# A two-helix minibinder against a PadR domain

A tyrosine stands out from one helix of the target, the N-terminal domain of a PadR transcription regulator from Atribacterota. Both helices of a 63-residue minibinder meet over its ring, on a surface that also carries several arginines. All structures here are models, and every binding outcome is a prediction drawn from them rather than a measurement.

Target: MTNTVQNFPSGRPGVQRILEPILLLFLTEKPSYGYELLERIRNVIPGWEEPDVGALYRFLRRLEKEQLLISNWSVEKIGPARRVYHITECGKKYLQLWMERLEKNRQLIDSILDHYKKIDISKTPKN

Starting binder: SDDEILREKEAHWNYLEDEAERMEASGEASPEELREIEREAEAALREMERFVQEVKERRRAQQ

This is the structural model for those sequences.
């Protein structure tokens, strides 16, 4: 039985929005095709709710339509060509904005957790 | 091999999506022609999704 961990929202629908910076980050490291990106996600971000496979593939094409990615068909010696995605300069700028936003969110989360740790719940009044 | 099959299914879906986008942008396709290619693309995506899941289950069982 798979146990799906639900992330608490930060006040916005968040799960699919985090997929964008993850894909852009991995494509900044190197160009990739769809299944390779799926495997990279599985290997690097344990505990993250795995994306719907179809959603991943559709996200890649959407990012290309938004000019954050480009793609080409690579020639393979055996079998059909692969559609390989590359991040654009616009995509890199967008990724940087995402990373800045994530850092602010991390600081907010840390502050909340630090405050919680300072509250000794065992000593709070019982009703 | 699993890789060869995945590559074929990925290529097939992406080709159909390219064709659907080309037909839509040209404005020359009838609504029925566009719906047909979109149905084919959706079916190809579901087939790819099914195969990816099968590979995942097979590899998990081997570990």
């Amino acid at each position: 039985m798979t146990n799906t961990v639900q992330n608490f929202p930060s006040g916005r629908p968040g799960v699919q929005r985090i997929l964008e910076p993850i894909l852009l980050l991995f494509l900044t490291e190197k160009p990739s095709y769809g299944y390779e990106l799926l495997e990279r996600i599985r290997n690097v971000i344990p505990g993250w709710e795995e994306p719907d496979v179809g959603a991943l593939y559709r996200f890649l094409r959407r990012l290309e339509k938004e000019q954050l990615l480009i793609s080409n068909w690579s020639v393979e010696k055996i079998g059909p060509a692969r559609r390989v995605y590359h991040i654009t300069e616009c995509g890199k700028k967008y990724l940087q904005l995402w990373m800045e936003r994530l850092e602010k969110n991390r600081q907010l989360i840390d502050s909340i957790l630090d405050h919680y740790k300072k509250i000794d719940i065992s000593k709070t009044p019982k009703n | 091999s699993d890789d060869e099959i995945l590559r074929e299914k990925e290529a097939h879906w992406n080709y159909l999506e390219d064709e659907a986008e080309r037909m839509e942008a040209s404005g020359e396709a009838s609504p029925e022609e566009l719906r047909e290619i979109e149905r084919e693309a959706e079916a190809a995506l579901r087939e790819m999704e099914r195969f990816v899941q099968e590979v995942k289950e097979r590899r998990r069982a081997q570990q």

That tyrosine is the target's Tyr57. Every substitution is in the binder, and each variant is compared with the parent sequence, meaning the best design so far.

## Around Tyr57 and the neighboring charges

Introducing Met48Ser + Lys56Pro is predicted to decrease affinity sharply. In the parent, Met48 rests on the target's Tyr57, and Lys56 forms a salt bridge with target Glu50 while lying near the like-charged Arg42. The variant has no reliable docked model. Serine offers little surface for packing and proline disrupts helices, so either could be responsible.

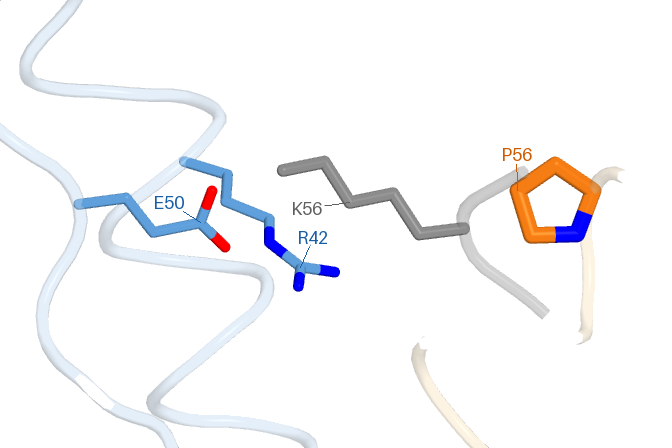
Lys56Pro laid onto the parent's pose near target Arg42 and Glu50, with the old side chain gray, the new one orange and target residues blue. Here and below, any dashes link polar atoms that lie close in one sampled model; some don't hold up in repeat predictions, and the text doesn't count them.

With Arg7Lys + Ala11Val, binding is expected to fall far below the parent's. Arg7 hydrogen-bonds to the target backbone at Ile78 and Pro80 and lies against Pro80 and Arg82, while Ala11 touches target Trp73. The variant docks differently, and neither new residue keeps a consistent contact. Branched valine may fit poorly where alanine sits, but the pair leaves the cause open.

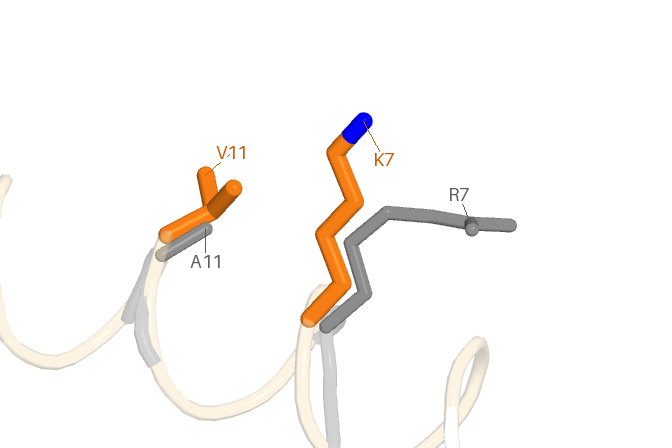
Arg7Lys + Ala11Val with the old binder laid onto the new pose, where no target residue is close enough to be drawn.

When Asp18Ser + Met48Phe is modeled, the complex is strongly destabilized, and no dependable pose emerges. Serine cannot reproduce the salt bridges from Asp18 to the target's Arg61 and Arg83. Phenylalanine replaces the flexible methionine on target Tyr57 with a rigid ring that may be harder to accommodate.

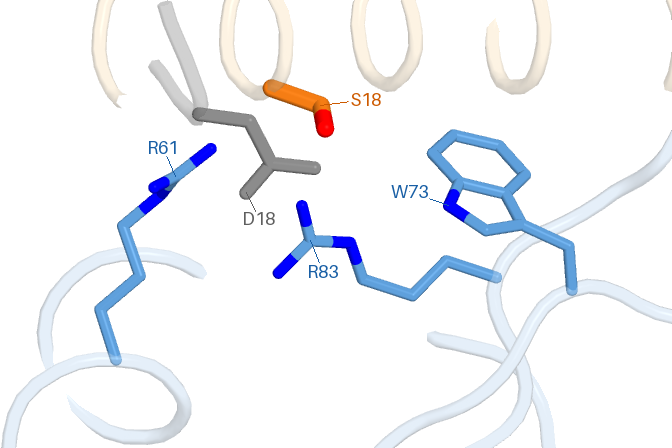
Asp18Ser with target Arg61, Trp73 and Arg83.

For Glu42Lys + Glu49Asp, the predicted verdict is strongly detrimental. The binder's Glu42 only grazes target Arg58, but lysine would bring a like charge toward it. Glu49 lies on target Val53 and Gly54 and hydrogen-bonds to the Gly54 backbone, close to the acidic Asp52. Aspartate keeps the charge with less reach and less helix propensity. The model settles on no clear pose, so these explanations remain inferences.

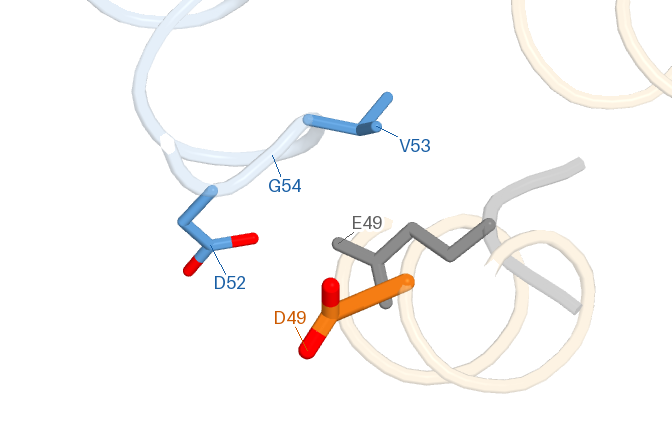
Glu49Asp beside target Asp52, Val53 and Gly54.

The computed affinity of Met48Ser + Glu49Asp comes out far behind the parent's, again without a trustworthy pose. The substitutions shorten adjacent side chains that cover the target's Val53, Gly54 and Tyr57. Each has now appeared with two different partners, which casts suspicion on both without isolating either.

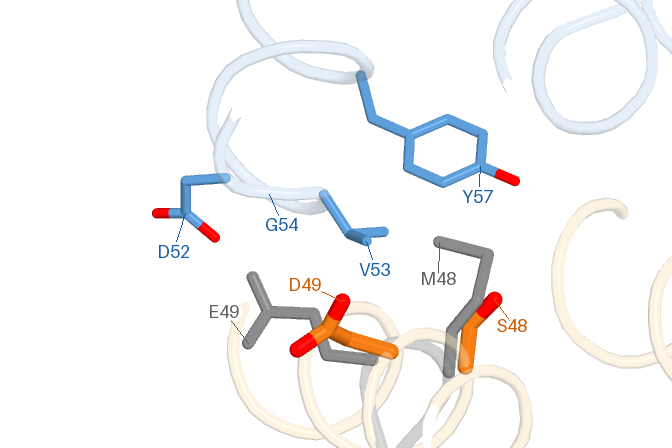
Met48Ser + Glu49Asp laid onto the parent's pose, with target Asp52, Val53, Gly54 and Tyr57.

## The Pro80 loop and the middle of the site

The models suggest that Leu6Ile + Arg7Ala is favorable to binding. Ile6 sits on target Tyr35 just as leucine does. Ala7 gives up arginine's backbone hydrogen bonds but still lies against target Pro80 and Arg82, and no longer places a positive charge beside Arg82. That relief may outweigh the lost bonds, although Ile6 could also contribute. Elsewhere, binder Val52 loses touch with target Val53. This variant becomes the parent sequence.

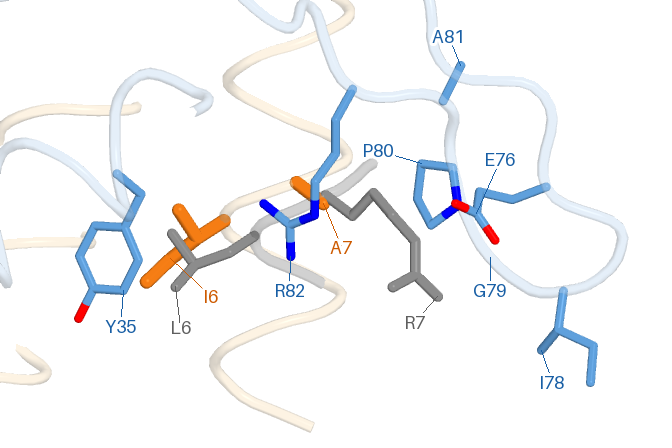
Leu6Ile + Arg7Ala with target Tyr35 and the stretch around Ile78, Pro80 and Arg82.

Introducing Trp13Tyr + Ala41Val lowers the predicted affinity. The broad indole of Trp13 spans the target's Tyr57, Arg58 and Arg61, whereas tyrosine reaches only Tyr57. Binder Ala11 also slips off target Trp73. Position 41 has no lasting target contact with either side chain, so the reduced coverage is the visible change, though valine could act through the binder's own helix.

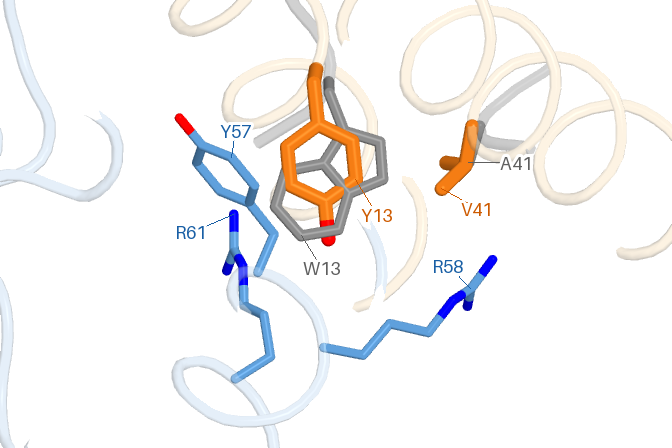
Trp13Tyr + Ala41Val with target Tyr57, Arg58 and Arg61.

With Leu45Gln + Glu49Lys, binding is expected to drop far below the parent's. Leu45 covers target Gly54, Tyr57 and Arg58, while the polar glutamine merely brushes Gly54. Lys49 gains a salt bridge with target Asp52 and stays on Val53, but loses the bond to the Gly54 backbone. Binder Glu10, Asn14 and Glu21 shed contacts too. The new charge pair apparently cannot make up for these losses.

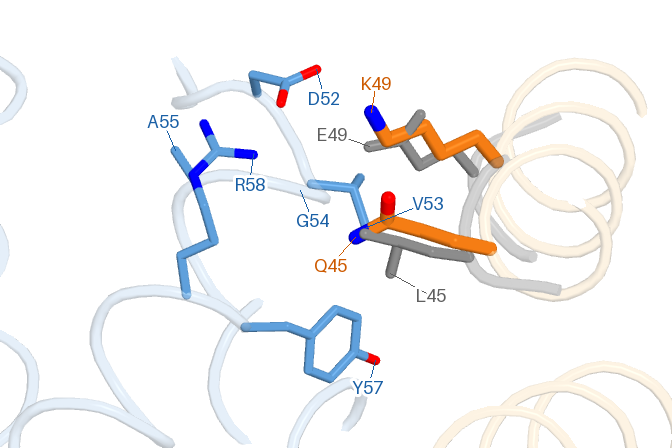
Leu45Gln + Glu49Lys with target Asp52, Val53, Gly54, Tyr57 and Arg58.

When Glu10His + Glu17Phe is modeled, the complex is greatly destabilized and has no convincing pose. In the parent, Glu10 hydrogen-bonds to target Tyr57 and to the backbone of Gly34 and Tyr35, and pairs with Arg82. Histidine lacks the negative charge and forked geometry that suit this network. Phe17 also removes an acid that lies against target Arg61.

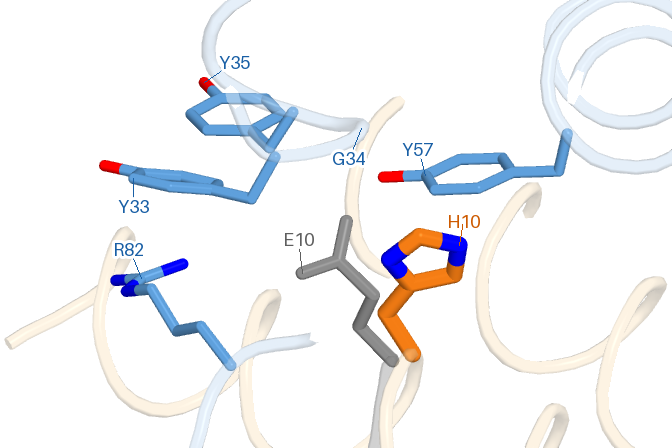
Glu10His laid onto the parent's pose, with target Gly34, Tyr35, Tyr57 and Arg82.

## The Leu38 patch and the Arg61 side

For Glu4Ile + Lys56Trp, the predicted verdict is beneficial. Position 4 only skims target Pro80, before and after. Trp56 trades lysine's salt bridge for packing across the target's Leu38, Arg42, Glu50, Pro51 and Val53, and hydrogen-bonds to Glu39. The charge repulsion with Arg42 disappears, binder Arg60 takes up the salt bridge to Glu50, and binder Val52 returns to Val53.

A large ring with a hydrogen-bond donor suits this mixed nonpolar and charged patch. The contacts point to Trp56 as the likelier contributor, though it is not tested alone. Both substitutions pass into the parent sequence.

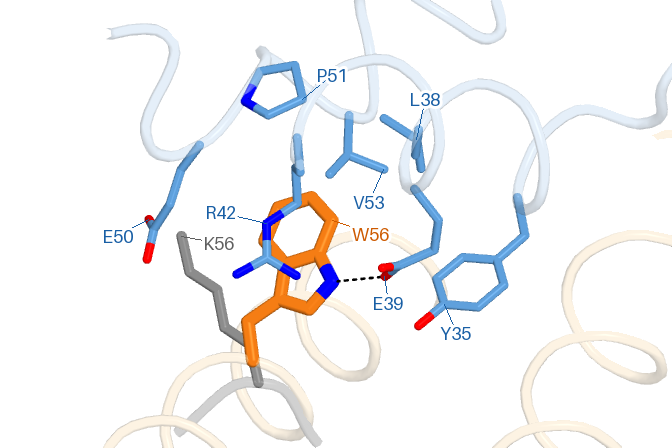
Lys56Trp among target Leu38, Glu39, Arg42, Glu50, Pro51 and Val53.

The computed affinity of Trp13Tyr + Glu49Ala comes out about even, and the parent is kept. Tyr13 retains target Tyr57 but loses Arg61. Ala49 stays on target Val53, dropping both the Gly54 hydrogen bond and the repulsion with Asp52, while binder Glu10 gains a bond to the Gly34 backbone. Gains and losses may cancel. Neither Trp13 nor Glu49 appears indispensable in this background.

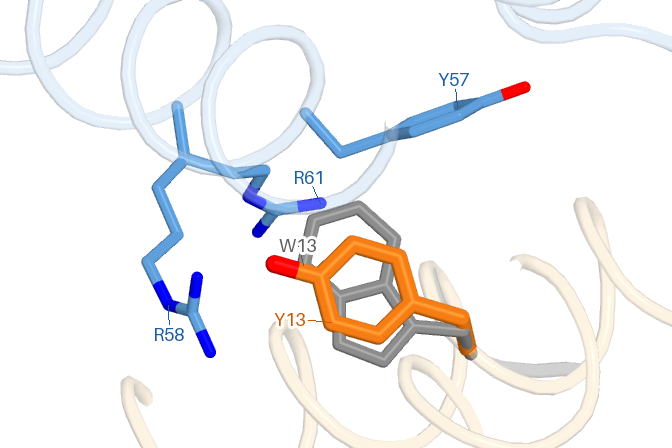
Trp13Tyr with target Tyr57, Arg58 and Arg61.

Asn14Ile + Val52Ile appears inconsequential for predicted binding and is not carried forward. Ile14 keeps asparagine's packing on target Trp73 and Arg83 but cannot hydrogen-bond to Arg61. Ile52 adds target Leu38 to its contacts with Tyr35 and Val53. Binder Asp3, Ile4 and Glu17 pick up contacts, while Asp18 loses its salt bridge to Arg83. The exchange brings no clear net gain.

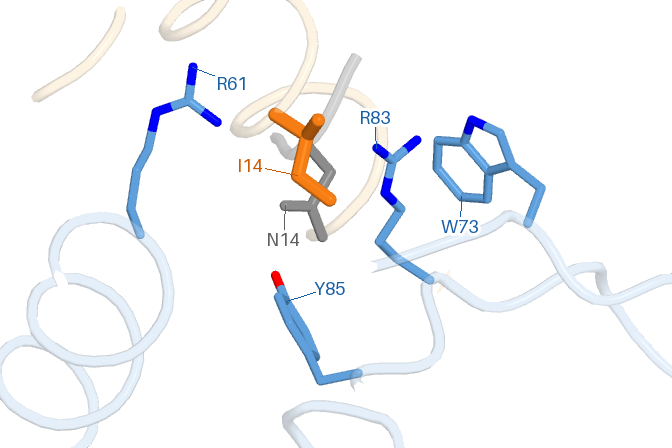
Asn14Ile with target Arg61, Trp73, Arg83 and Tyr85.

## Between Tyr57 and Trp73

Introducing Tyr15His + Leu45Tyr is predicted to reduce affinity steeply. Tyr15 has only a glancing contact with target Trp73, and histidine has no persistent one. The binder shifts to another pose, where Tyr45 meets target Tyr57 and Arg83 instead of the Gly54, Tyr57 and Arg58 surface that leucine covers. Together with the glutamine variant, this suggests that position 45 suits a moderately sized nonpolar side chain.

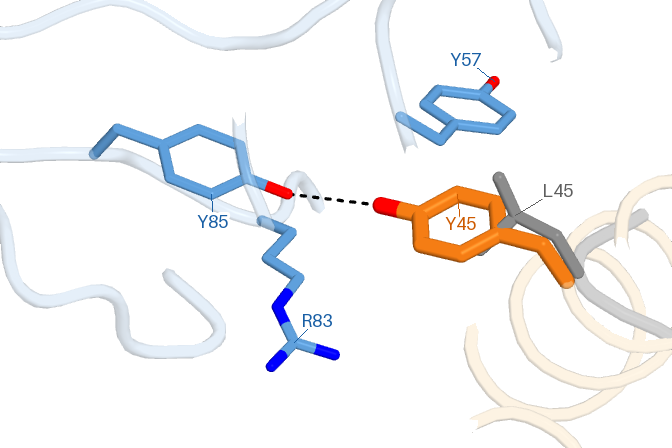
Leu45Tyr with the old binder laid onto the new pose, showing target Tyr57, Arg83 and Tyr85.

With Ala7Ile + Trp13Leu, binding is expected to decrease relative to the parent. Ile7 extends alanine's contact with target Pro80 to Tyr33 and Arg82. Leu13 keeps target Tyr57 but leaves Arg61, as does the hydrogen bond from binder Asn14. Meanwhile binder Glu10 engages Gly34 and Glu17 gains a salt bridge to Arg61. Tyrosine at 13 also loses Arg61 in a variant that comes out even, so the contacts do not fully explain this decline.

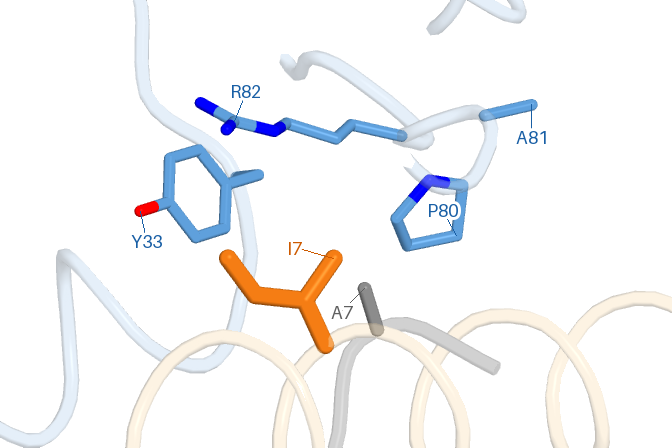
Ala7Ile with target Tyr33, Pro80, Ala81 and Arg82.

When Ala11Lys + Glu42Pro is modeled, the complex is destabilized. Ala11 fits against target Trp73 and Pro80, whereas lysine keeps only Trp73 and brings positive charge to an arginine-rich face. In this parent, Glu42 forms a salt bridge with target Arg58. Proline loses that contact and may also strain the binder's second helix.

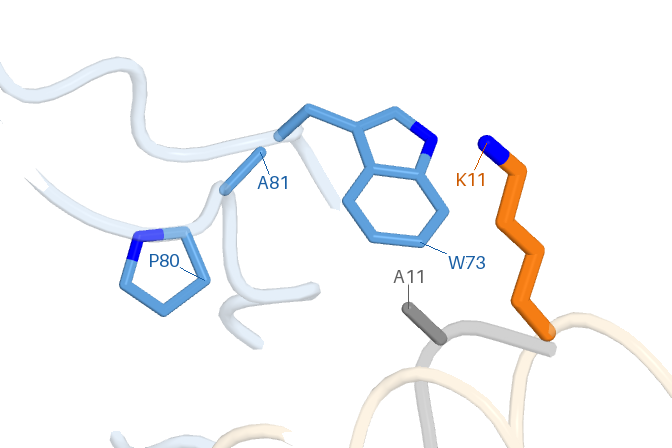
Ala11Lys with target Trp73, Pro80 and Ala81.

For Glu10His + Met48Phe, the predicted verdict is severely detrimental. Both new rings touch target Tyr57, and His10 also reaches Arg83, but glutamate's hydrogen bonds to Tyr57 and the Tyr35 backbone are gone. Binder Ile6 leaves Tyr35, and Ala7 and Glu8 leave Pro80, despite new contacts from binder Asp3 and Trp13. Simply touching Tyr57 seems insufficient to hold the first helix in place.

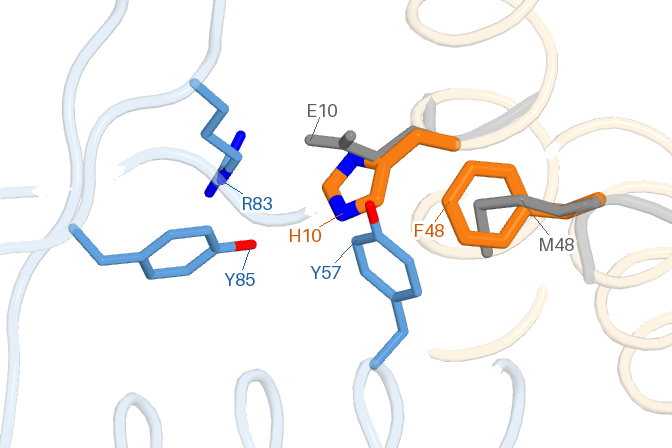
Glu10His + Met48Phe with the old binder laid onto the new pose, showing target Tyr57, Arg83 and Tyr85.

The computed affinity of Ile4Gln + Asn14Val comes out roughly level, so the parent stays. Gln4, like isoleucine, is at the fringe of target Pro80. Val14 keeps the packing on target Trp73 and Arg83 and loses the hydrogen bond to Arg61, which binder Glu17 now engages through a salt bridge and a backbone hydrogen bond. As with Ile14, this neighbor may compensate.

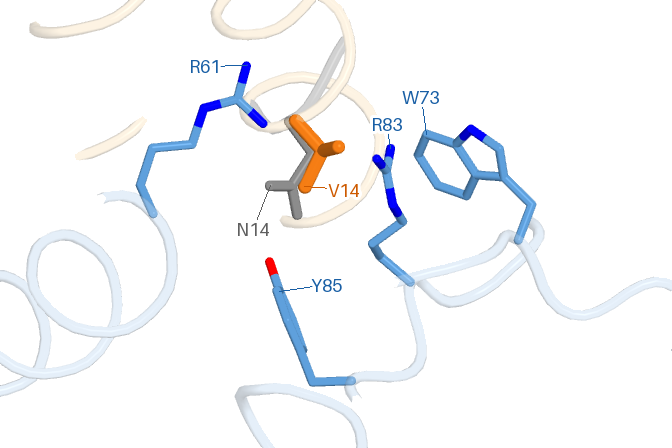
Asn14Val with target Arg61, Trp73, Arg83 and Tyr85.

## The whole interface

The best design carries Glu4Ile + Leu6Ile + Arg7Ala + Lys56Trp. It is predicted to bind far better than the starting binder, and its interface is modeled with confidence.

Final binder: SDDIIIAEKEAHWNYLEDEAERMEASGEASPEELREIEREAEAALREMERFVQEVWERRRAQQ

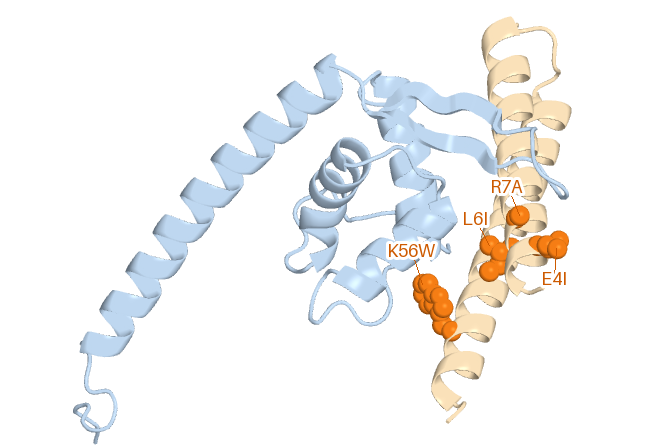
The final complex, with the target pale blue, the binder pale orange and side chains that differ from the start as orange spheres.

Because substitutions come in pairs, the preference at any single position is an inference. Around the target's Tyr57, the predictions favor binder Glu10 for hydrogen bonding, Leu45 and Met48 for nonpolar packing, and a broad ring such as Trp13. Toward the ends of the site, they favor tryptophan at 56 on the target's Leu38 patch, aliphatic residues at 6 and 52 on its Tyr35, and alanines at 7 and 11 against its Pro80 and Trp73.

The favored designs also keep acids at 17, 18, 21 and 42, facing the target's Arg58, Arg61, Lys65 and Arg83. There is latitude at binder position 4, at 14 for asparagine, valine or isoleucine, and at 49 for glutamate or alanine.

The predictions argue against histidine at 10, glutamine or tyrosine at 45, serine or phenylalanine at 48, aspartate or lysine at 49, proline within the helices, and added positive charge near the target's arginines.